# Designing a minibinder against Syd protein

The target is Syd protein from Streptomyces.

Target sequence: MNARAGSVQALTLQPAGGAGQHAGRLEAFADPLKARLVDSNSLRPVPGAEVTFCWTSTSQQALFEGDEIAVTVRTDAGGYAETPPLVAGDAAGTALFTATAEGAAPEEFAVTVDP

Starting binder: SLIEELADAAISIFERVVENGLEGFEEYVKEAADLFDNVSMEDVMQTLSDFFRIVMGSGKYDPKVITKFLNDLVKEVKRRKRQQ

Structure prediction before any mutation:
């Protein structure tokens, strides 16, 4: 049996939508945040897993609908997890969100509120 | 640092509500909110970002419970600051 240095995570979170988008102040962003969870070796989708998206910057330029900083959603049959809509606040700038799932490295999403 | 101390205290309160089988959840959220009575909203949010990274990163707790605690806490802190 071979011991492997630097073990890979069993699962991989892939960005699948919503990163890099812009909205004006107090407007809804056009797209939710979306990630895909796959087995790191086979690349097959992992359905029914929980993915948590949470705000992780020091200033809140955007929140999930309902004034929430975090949501936990399950992946669908294709391994996709999608958040509720994001809503821009009244301050321009970048909001950072981190997606997490058991067995995967975190993935960071950034969105921008225009001046 | 103040942020580290606040995060550790908030984490301790969260661990107690989980150990109590989530009984008295609303009271634990209010106890955690008390930590921030004289803390800027910027420092609150930094503390909660650190809380999330530590608690979620530990892998020990149900993500839905973490999510609810964080959301309820932020809402309570914001409510209190609006009333000041």
């Amino acid at each position: 049996m071979n011991a492997r240095a630097g073990s890979v995570q069993a699962l991989t979170l892939q960005p699948a939508g919503g990163a890099g988008q812009h909205a004006g102040r107090l407007e809804a962003f056009a797209d939710p945040l979306k990630a895909r969870l796959v087995d790191s070796n086979s690349l097959r989708p992992v359905p029914g897993a929980e993915v948590t998206f949470c705000w992780t910057s020091t200033s809140q330029q955007a929140l999930f609908e309902g004034d929430e900083i975090a949501v936990t959603v399950r992946t669908d049959a294709g391994g996709y997890a999608e958040t509720p809509p994001l809503v821009a606040g009244d301050a321009a700038g970048t909001a950072l969100f981190t997606a997490t799932a058991e067995g995967a490295a975190p993935e960071e999403f950034a969105v921008t509120v225009d001046p | 640092s103040l942020i580290e101390e606040l995060a550790d205290a908030a984490i301790s309160i969260f661990e107690r509500v989980v150990e109590n089988g989530l009984e008295g959840f609303e009271e634990y959220v209010k106890e955690a909110a008390d930590l921030f009575d004289n803390v800027s909203m910027e420092d609150v949010m930094q503390t909660l970002s650190d809380f999330f990274r530590i608690v979620m990163g530990s892998g020990k707790y149900d993500p839905k419970v973490i999510t609810k605690f964080l959301n309820d806490l932020v809402k309570e802190v914001k409510r209190r600051k609006r009333q000041q």

All structures and outcomes below are computed, so every change in binding is a prediction rather than a measurement.

## Round 1

Problem: Binder Lys64, in helix 4, forms a salt bridge with target Glu50, packs on Thr72 and lies near the like-charged Arg74. What happens on mutating lysine 64 to phenylalanine?

Solution: Predicted affinity is about unchanged, so the starting design remains the parent, the best design so far. The ring rests against all three target residues. Losing the salt bridge may be offset by added packing and relief from repulsion.

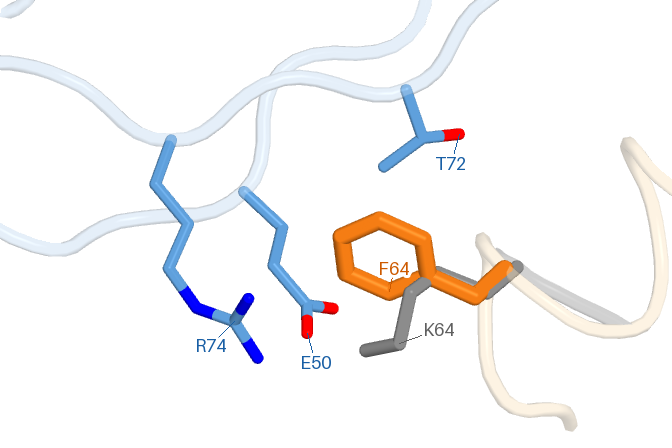
Lysine 64 to phenylalanine beside target Glu50, Thr72 and Arg74, with the old side chain gray, the new one orange and target residues blue. These views use one predicted model apiece and draw its polar contacts as dashes; a bond that most other predictions lack is treated as absent in the text.

## Round 2

Problem: Binder Thr67, in helix 4, lies against target Ala70 and Val71 and hydrogen-bonds to Thr72. How does threonine 67 to valine fare?

Solution: The calculation has no real preference, and the parent stays. Valine, similar in shape but lacking the hydroxyl, keeps the packing and loses the hydrogen bond, which therefore seems dispensable.

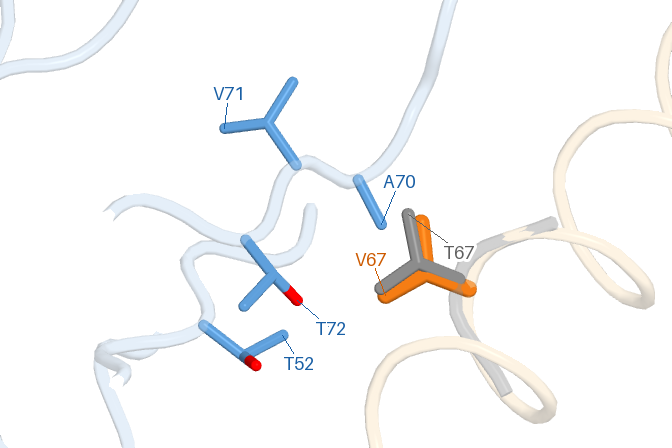
Threonine 67 to valine, with target Thr52, Ala70, Val71 and Thr72.

## Round 3

Problem: The same binder residues face target Glu50, Arg74 and the strand from Ala70 to Thr72. What if lysine 64 to leucine accompanies threonine 67 to leucine?

Solution: The modelled interface deteriorates sharply, and both mutations are dropped. No reliable bound arrangement emerges. Leucine may fit poorly where the smaller threonine and valine sat, but either mutation could be responsible.

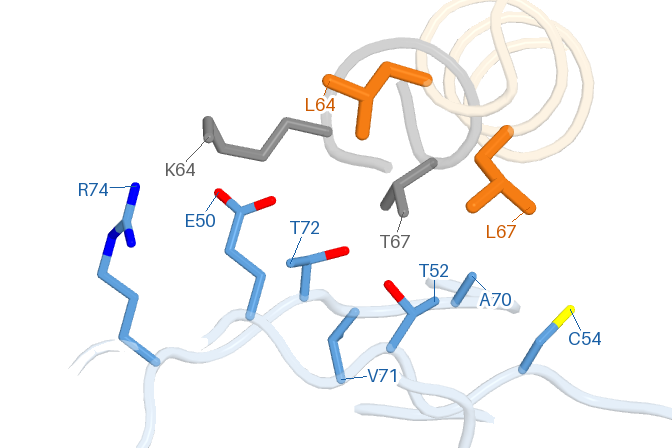
Lysine 64 to leucine and threonine 67 to leucine, with target residues including Glu50, Ala70, Val71 and Thr72.

## Round 4

Problem: Binder Ser49, in helix 3, touches target Trp55 and Thr56, while binder Val74, in helix 4, touches target Ile69. What follows from serine 49 to alanine with valine 74 to leucine?

Solution: The pair is expected to enhance affinity greatly and becomes the parent. Ala49 keeps serine's contacts, and Leu74 only grazes target Leu63, Asp67 and Ile69. Binder Phe52 gains target Thr98 and binder Lys78 packs on Asp67, while binder Lys75 loses its salt bridge to Glu68. Both new residues favor helices and are more hydrophobic, which may help seat the binder, though neither can be credited alone.

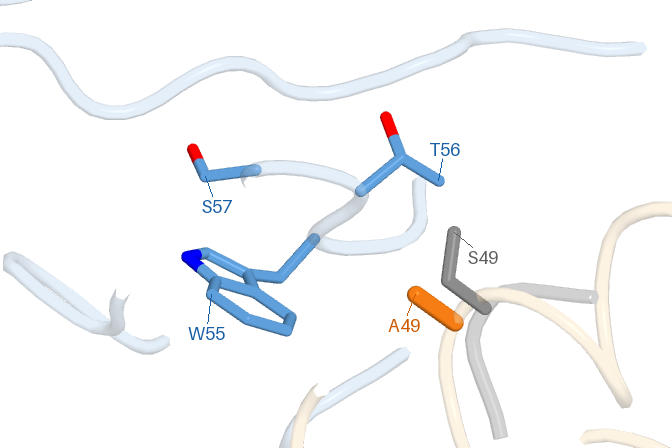
Serine 49 to alanine, with target Trp55, Thr56 and Ser57.

## Round 5

Problem: Binder Asn71, in helix 4, packs on target Glu68 and hydrogen-bonds to the backbone of Ile69 and Ala70; binder Lys64 still pairs with Glu50. What do lysine 64 to tyrosine and asparagine 71 to isoleucine do?

Solution: This variant badly underperforms in silico and is discarded. Its placement on the target is uncertain. Since position 64 tolerated a ring earlier, suspicion falls on isoleucine, whose side chain cannot form hydrogen bonds.

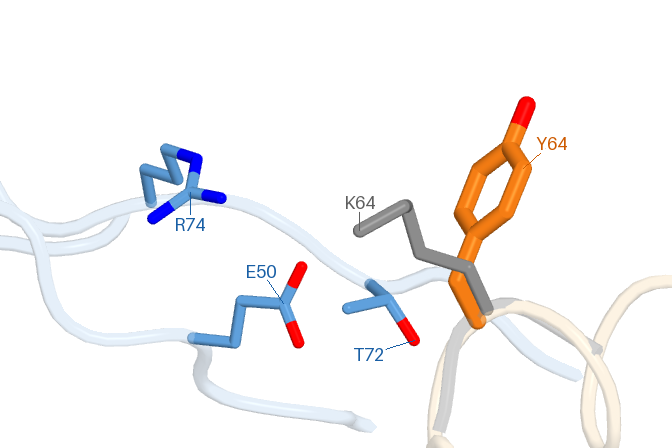
Lysine 64 to tyrosine, overlaid on the parent's pose, with target Glu50, Thr72 and Arg74.

## Round 6

Problem: Binder Arg53, in helix 3, packs on target Thr56 and hydrogen-bonds to its backbone, while binder Lys64 bridges to Glu50. How does arginine 53 to proline with lysine 64 to glutamate compare?

Solution: It performs about as well in silico, and the parent stands. Pro53 makes no lasting target contact, and Glu64 packs on Thr72 and the like-charged Glu50. Binder Pro63 gains contacts with those two residues, perhaps offsetting binder Phe52's loss of Thr56 and Thr98. The contacts do not explain why a helix-disrupting proline is tolerated.

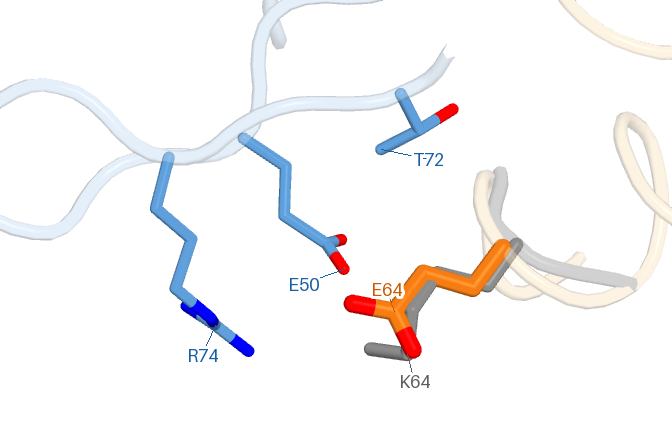
Lysine 64 to glutamate, with target Glu50, Thr72 and Arg74.

## Round 7

Problem: Binder Phe52, in helix 3, covers target Thr52, Cys54, Thr56, Thr98 and Thr100, and binder Asn71 bonds to the target backbone. What comes of phenylalanine 52 to methionine with asparagine 71 to lysine?

Solution: The calculation strongly disfavors the pair, so neither is kept. The binder finds no convincing position. Methionine lacks the ring's broad face and lysine lacks asparagine's compact amide; either loss might suffice.

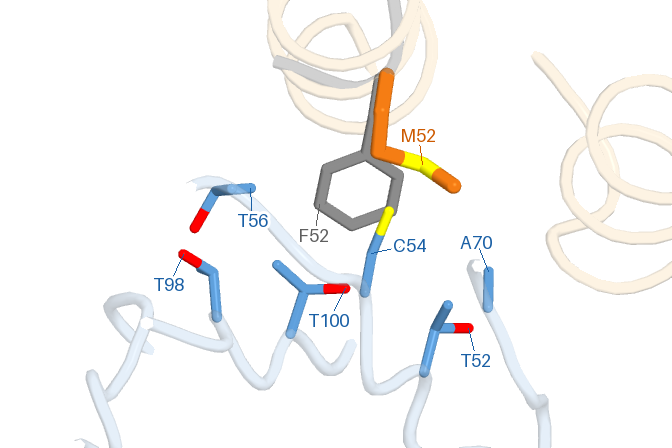
Phenylalanine 52 to methionine, overlaid on the parent's pose, with target residues including Thr52, Cys54, Thr98 and Thr100.

## Round 8

Problem: Binder Gly57, in helix 3, has no consistent contact with the target. What is the effect of glycine 57 to alanine?

Solution: The modelled interface improves, and Ala57 joins the parent. It makes no steady contact either. Binder Pro63 gains a backbone hydrogen bond to target Thr72, while binder Met56 eases away from target Thr52 and Thr100. The benefit is probably indirect, as alanine stabilizes helices better than flexible glycine.

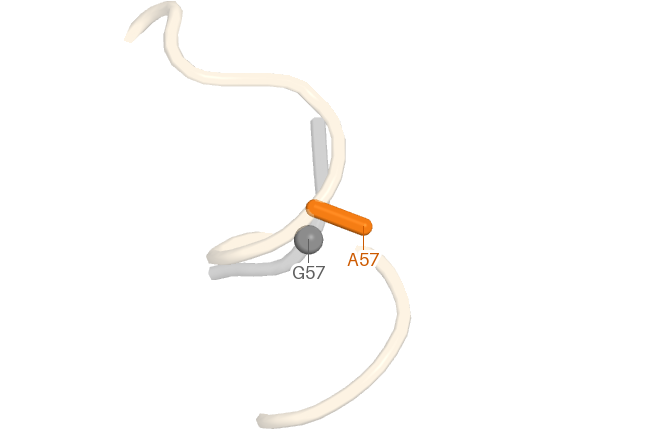
Glycine 57 to alanine, with no target residue near enough to draw.

## Round 9

Problem: Binder Met45, in helix 3, nestles against target Trp55, Gln60 and Ile69, the last also bonded by binder Asn71. What about methionine 45 to arginine with asparagine 71 to arginine?

Solution: These mutations are expected to reduce affinity severely and are dropped. No dependable complex is predicted. Charge may suit the largely nonpolar patch at binder position 45 poorly, but this variant also removes Asn71, so the causes cannot be separated.

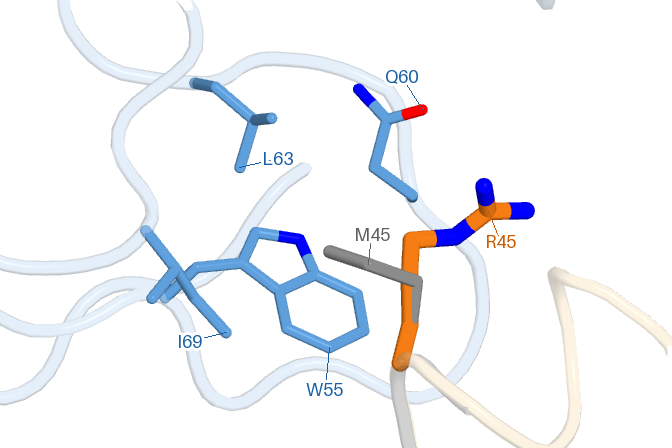
Methionine 45 to arginine, overlaid on the parent's pose, with target Trp55, Gln60, Leu63 and Ile69.

## Round 10

Problem: Binder Met56, in helix 3, only brushes target Thr52 and Thr100. How does methionine 56 to tyrosine turn out?

Solution: It is heavily disfavored by the calculation, and methionine stays. Tyrosine packs on target Thr100 and Ala101 and hydrogen-bonds to the backbone of Ala101 and Glu102. Binder Lys78 gains a hydrogen bond to Gln60, but binder Phe52 loses target Thr56. The bulky ring may shift the helix, so added contacts need not mean a better fit.

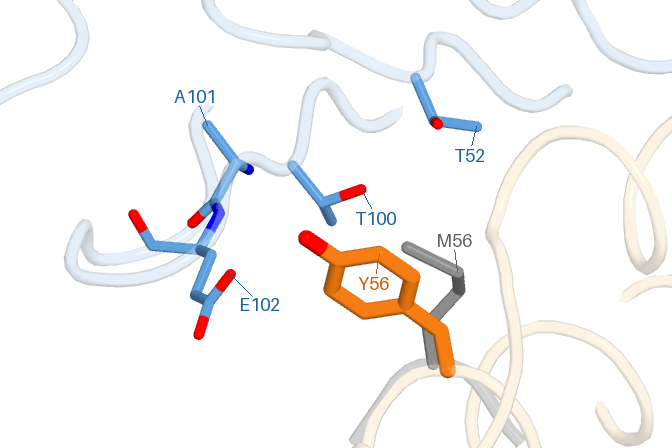
Methionine 56 to tyrosine, with target Thr52, Thr100, Ala101 and Glu102.

## Round 11

Problem: Binder Leu70, in helix 4, lightly touches target Cys54 and Ile69. What does leucine 70 to aspartate do?

Solution: The modelled interface deteriorates greatly, and leucine is retained. Asp70 packs on Ile69 and binder Met56 regains target Thr52, but binder Phe52 loses Thr56 and Thr100, and binder Pro63 its hydrogen bond. A charge in these nonpolar surroundings probably disturbs how the helices sit.

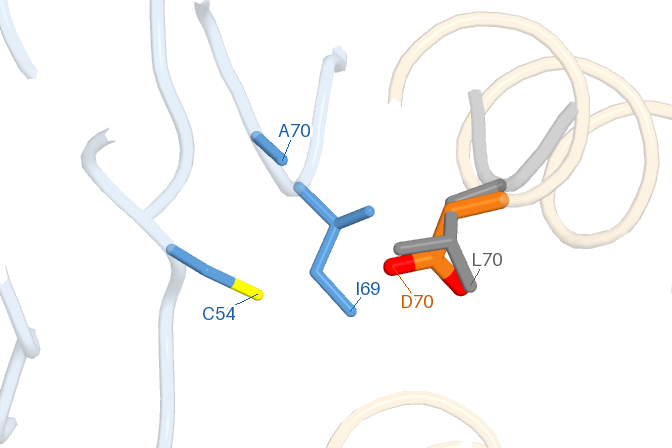
Leucine 70 to aspartate, with target Cys54, Ile69 and Ala70.

## Round 12

Problem: Binder Leu70 skims target Cys54 and Ile69, and further along helix 4, Lys78 forms a salt bridge with target Asp67. What results from leucine 70 to proline with lysine 78 to arginine?

Solution: A large drop in affinity is predicted, so the parent holds. No trustworthy binding mode appears. Arginine preserves the charge, making proline the likelier cause: it removes leucine's bulk and may kink the helix.

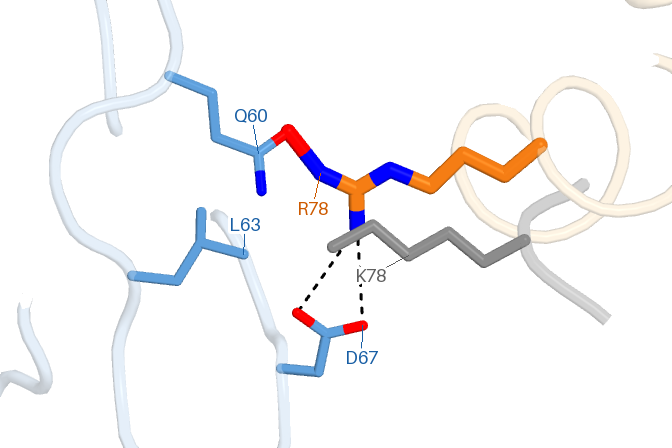
Lysine 78 to arginine, with target Gln60, Leu63 and Asp67.

## Round 13

Problem: Binder Lys64 and Lys78 pair with target Glu50 and Asp67, respectively. How do lysine 64 to glutamate and lysine 78 to arginine fare together?

Solution: The calculation rates them level with the parent, which is kept. Glu64 packs on Glu50 and Thr72, while Arg78 preserves the salt bridge and hydrogen-bonds to target Gln60. Binder Pro63 gains Glu50 and binder Ala49 loses Thr56. Arginine's apparent tolerance here supports blaming proline in round 12.

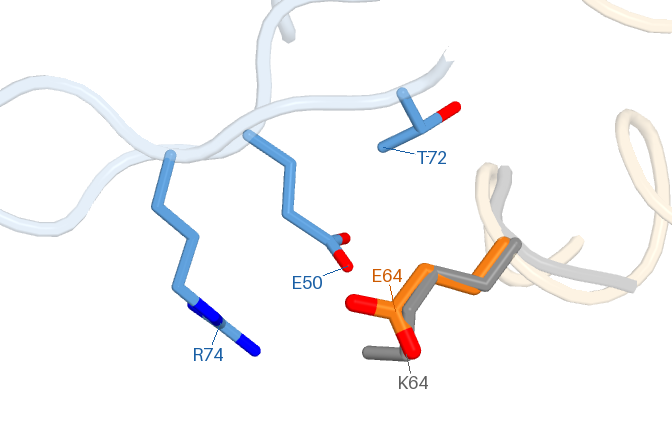
Lysine 64 to glutamate, with target Glu50, Thr72 and Arg74.

## Round 14

Problem: In helix 3, binder Leu48 rests on target Ile69, and binder Met56 grazes target Thr52 and Thr100. What happens with leucine 48 to lysine and methionine 56 to tyrosine?

Solution: The variant underperforms by a wide margin in silico and is set aside. Where it would sit is unclear. Tyr56 was already damaging alone, so a penalty for placing charge against Ile69 is plausible but unproven.

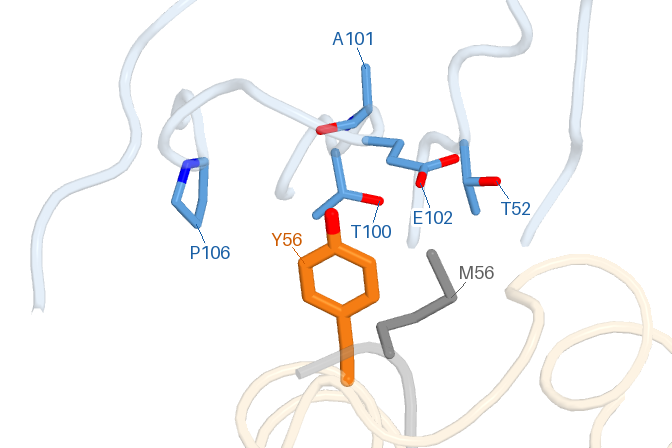
Methionine 56 to tyrosine, with target Thr52, Thr100, Ala101, Glu102 and Pro106.

## Round 15

Problem: Binder Glu42, in helix 3, makes glancing contact with target Thr58 and Ser59. What is the result of glutamate 42 to aspartate?

Solution: The modelled interface neither improves nor deteriorates appreciably, and the parent stays. The shorter acid brushes only Ser59, suggesting that this peripheral contact contributes little.

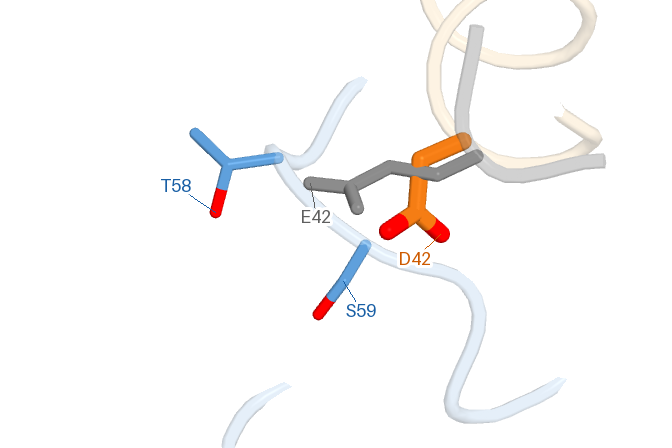
Glutamate 42 to aspartate, with target Thr58 and Ser59.

## Round 16

Problem: Binder Arg53 packs on and hydrogen-bonds to target Thr56, and binder Lys64 sits between Glu50 and Arg74. What follows from arginine 53 to leucine with lysine 64 to glutamate?

Solution: The calculation favors this pair, which becomes the parent. Leu53 packs on Thr56 without the hydrogen bond. Glu64 now forms a salt bridge with Arg74, although it still lies against the like-charged Glu50, which binder Pro63 also touches. Earlier pairs containing Glu64 were neutral, so helix-friendly, nonpolar leucine may matter more, but it is not tested alone.

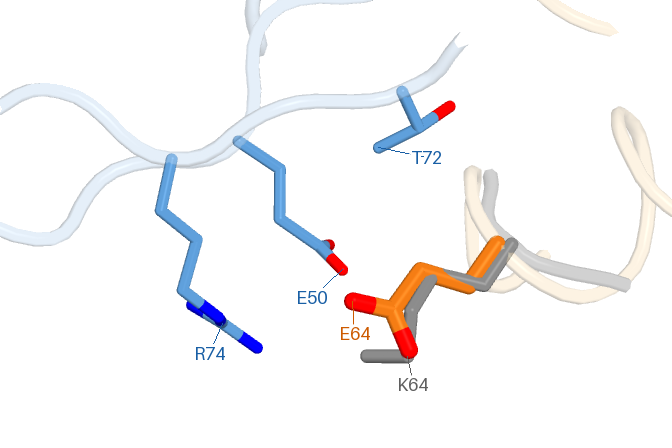
Lysine 64 to glutamate, with target Glu50, Thr72 and Arg74.

## Round 17

Problem: Binder Gly24 lies in a loop without steady target contact, and binder Glu64 pairs with target Arg74. What do glycine 24 to aspartate and glutamate 64 to lysine do?

Solution: Affinity is expected to stay much the same, so neither is adopted. Asp24 also stays clear of the target. Lys64 restores the bridge to Glu50 and the repulsion with Arg74, while binder Pro63 loses Glu50. Either charge apparently finds one partner and one opponent here.

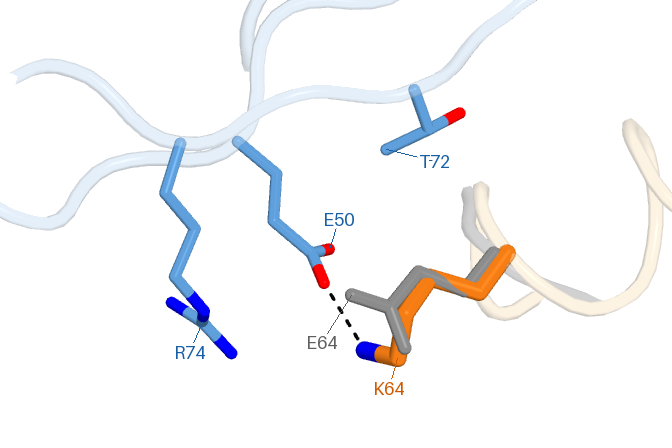
Glutamate 64 to lysine, with target Glu50, Thr72 and Arg74.

## Round 18

Problem: Binder Met56 lightly contacts target Thr52 and Thr100, and binder Lys78 pairs with Asp67. How does methionine 56 to tyrosine with lysine 78 to arginine compare?

Solution: It falls far behind in silico, and the parent is retained. Arg78 keeps the salt bridge, and Tyr56 again reaches target Thr100, Ala101 and Glu102. Binder Phe52 loses Thr56 and Thr98, and binder Pro63 loses Glu50. The echo of round 10 points to tyrosine displacing its neighbor.

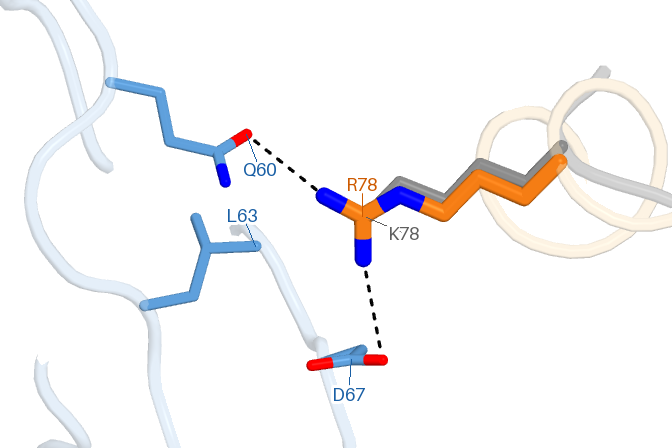
Lysine 78 to arginine, with target Gln60, Leu63 and Asp67.

## What this target wants

The best design comes from round 16 and carries Ala49, Leu53, Ala57, Glu64 and Leu74. It far outperforms the start in silico, with a confidently predicted interface.

Final binder: SLIEELADAAISIFERVVENGLEGFEEYVKEAADLFDNVSMEDVMQTLADFFLIVMASGKYDPEVITKFLNDLLKEVKRRKRQQ

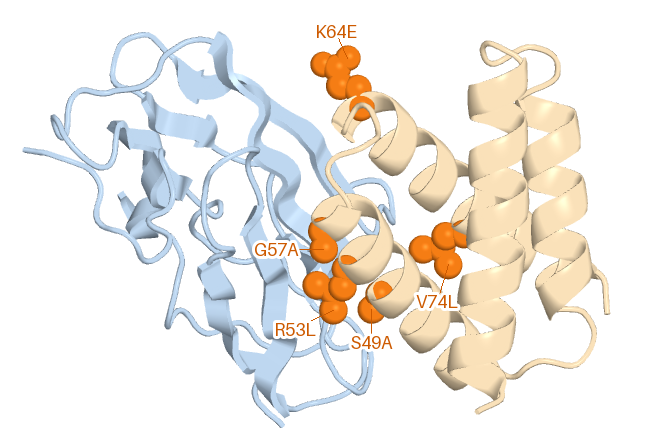
The final complex, with the target pale blue, the binder pale orange and side chains that differ from the start as orange spheres.

The predictions favor a nonpolar face on binder helix 3: Phe52 across the target's threonine-rich patch around Cys54, Met45 and Ala49 against Trp55, Leu48 on Ile69 and Leu53 on Thr56. Alanine is preferred to glycine at binder position 57, probably for helix stability.

On helix 4, they favor leucine at 70 and 74, a small branched residue at 67 and a positive charge at 78 facing target Asp67. Asn71, bonded to the target backbone, looks worth keeping: every variant replacing it fares much worse, though each carries a second mutation. Binder position 64 accepts either charge or phenylalanine.

The calculations argue most clearly against tyrosine at binder position 56 and aspartate at 70. Proline at 70, leucine at 67, methionine at 52 and positive charges at 45 or 48 are suspect only from paired mutations.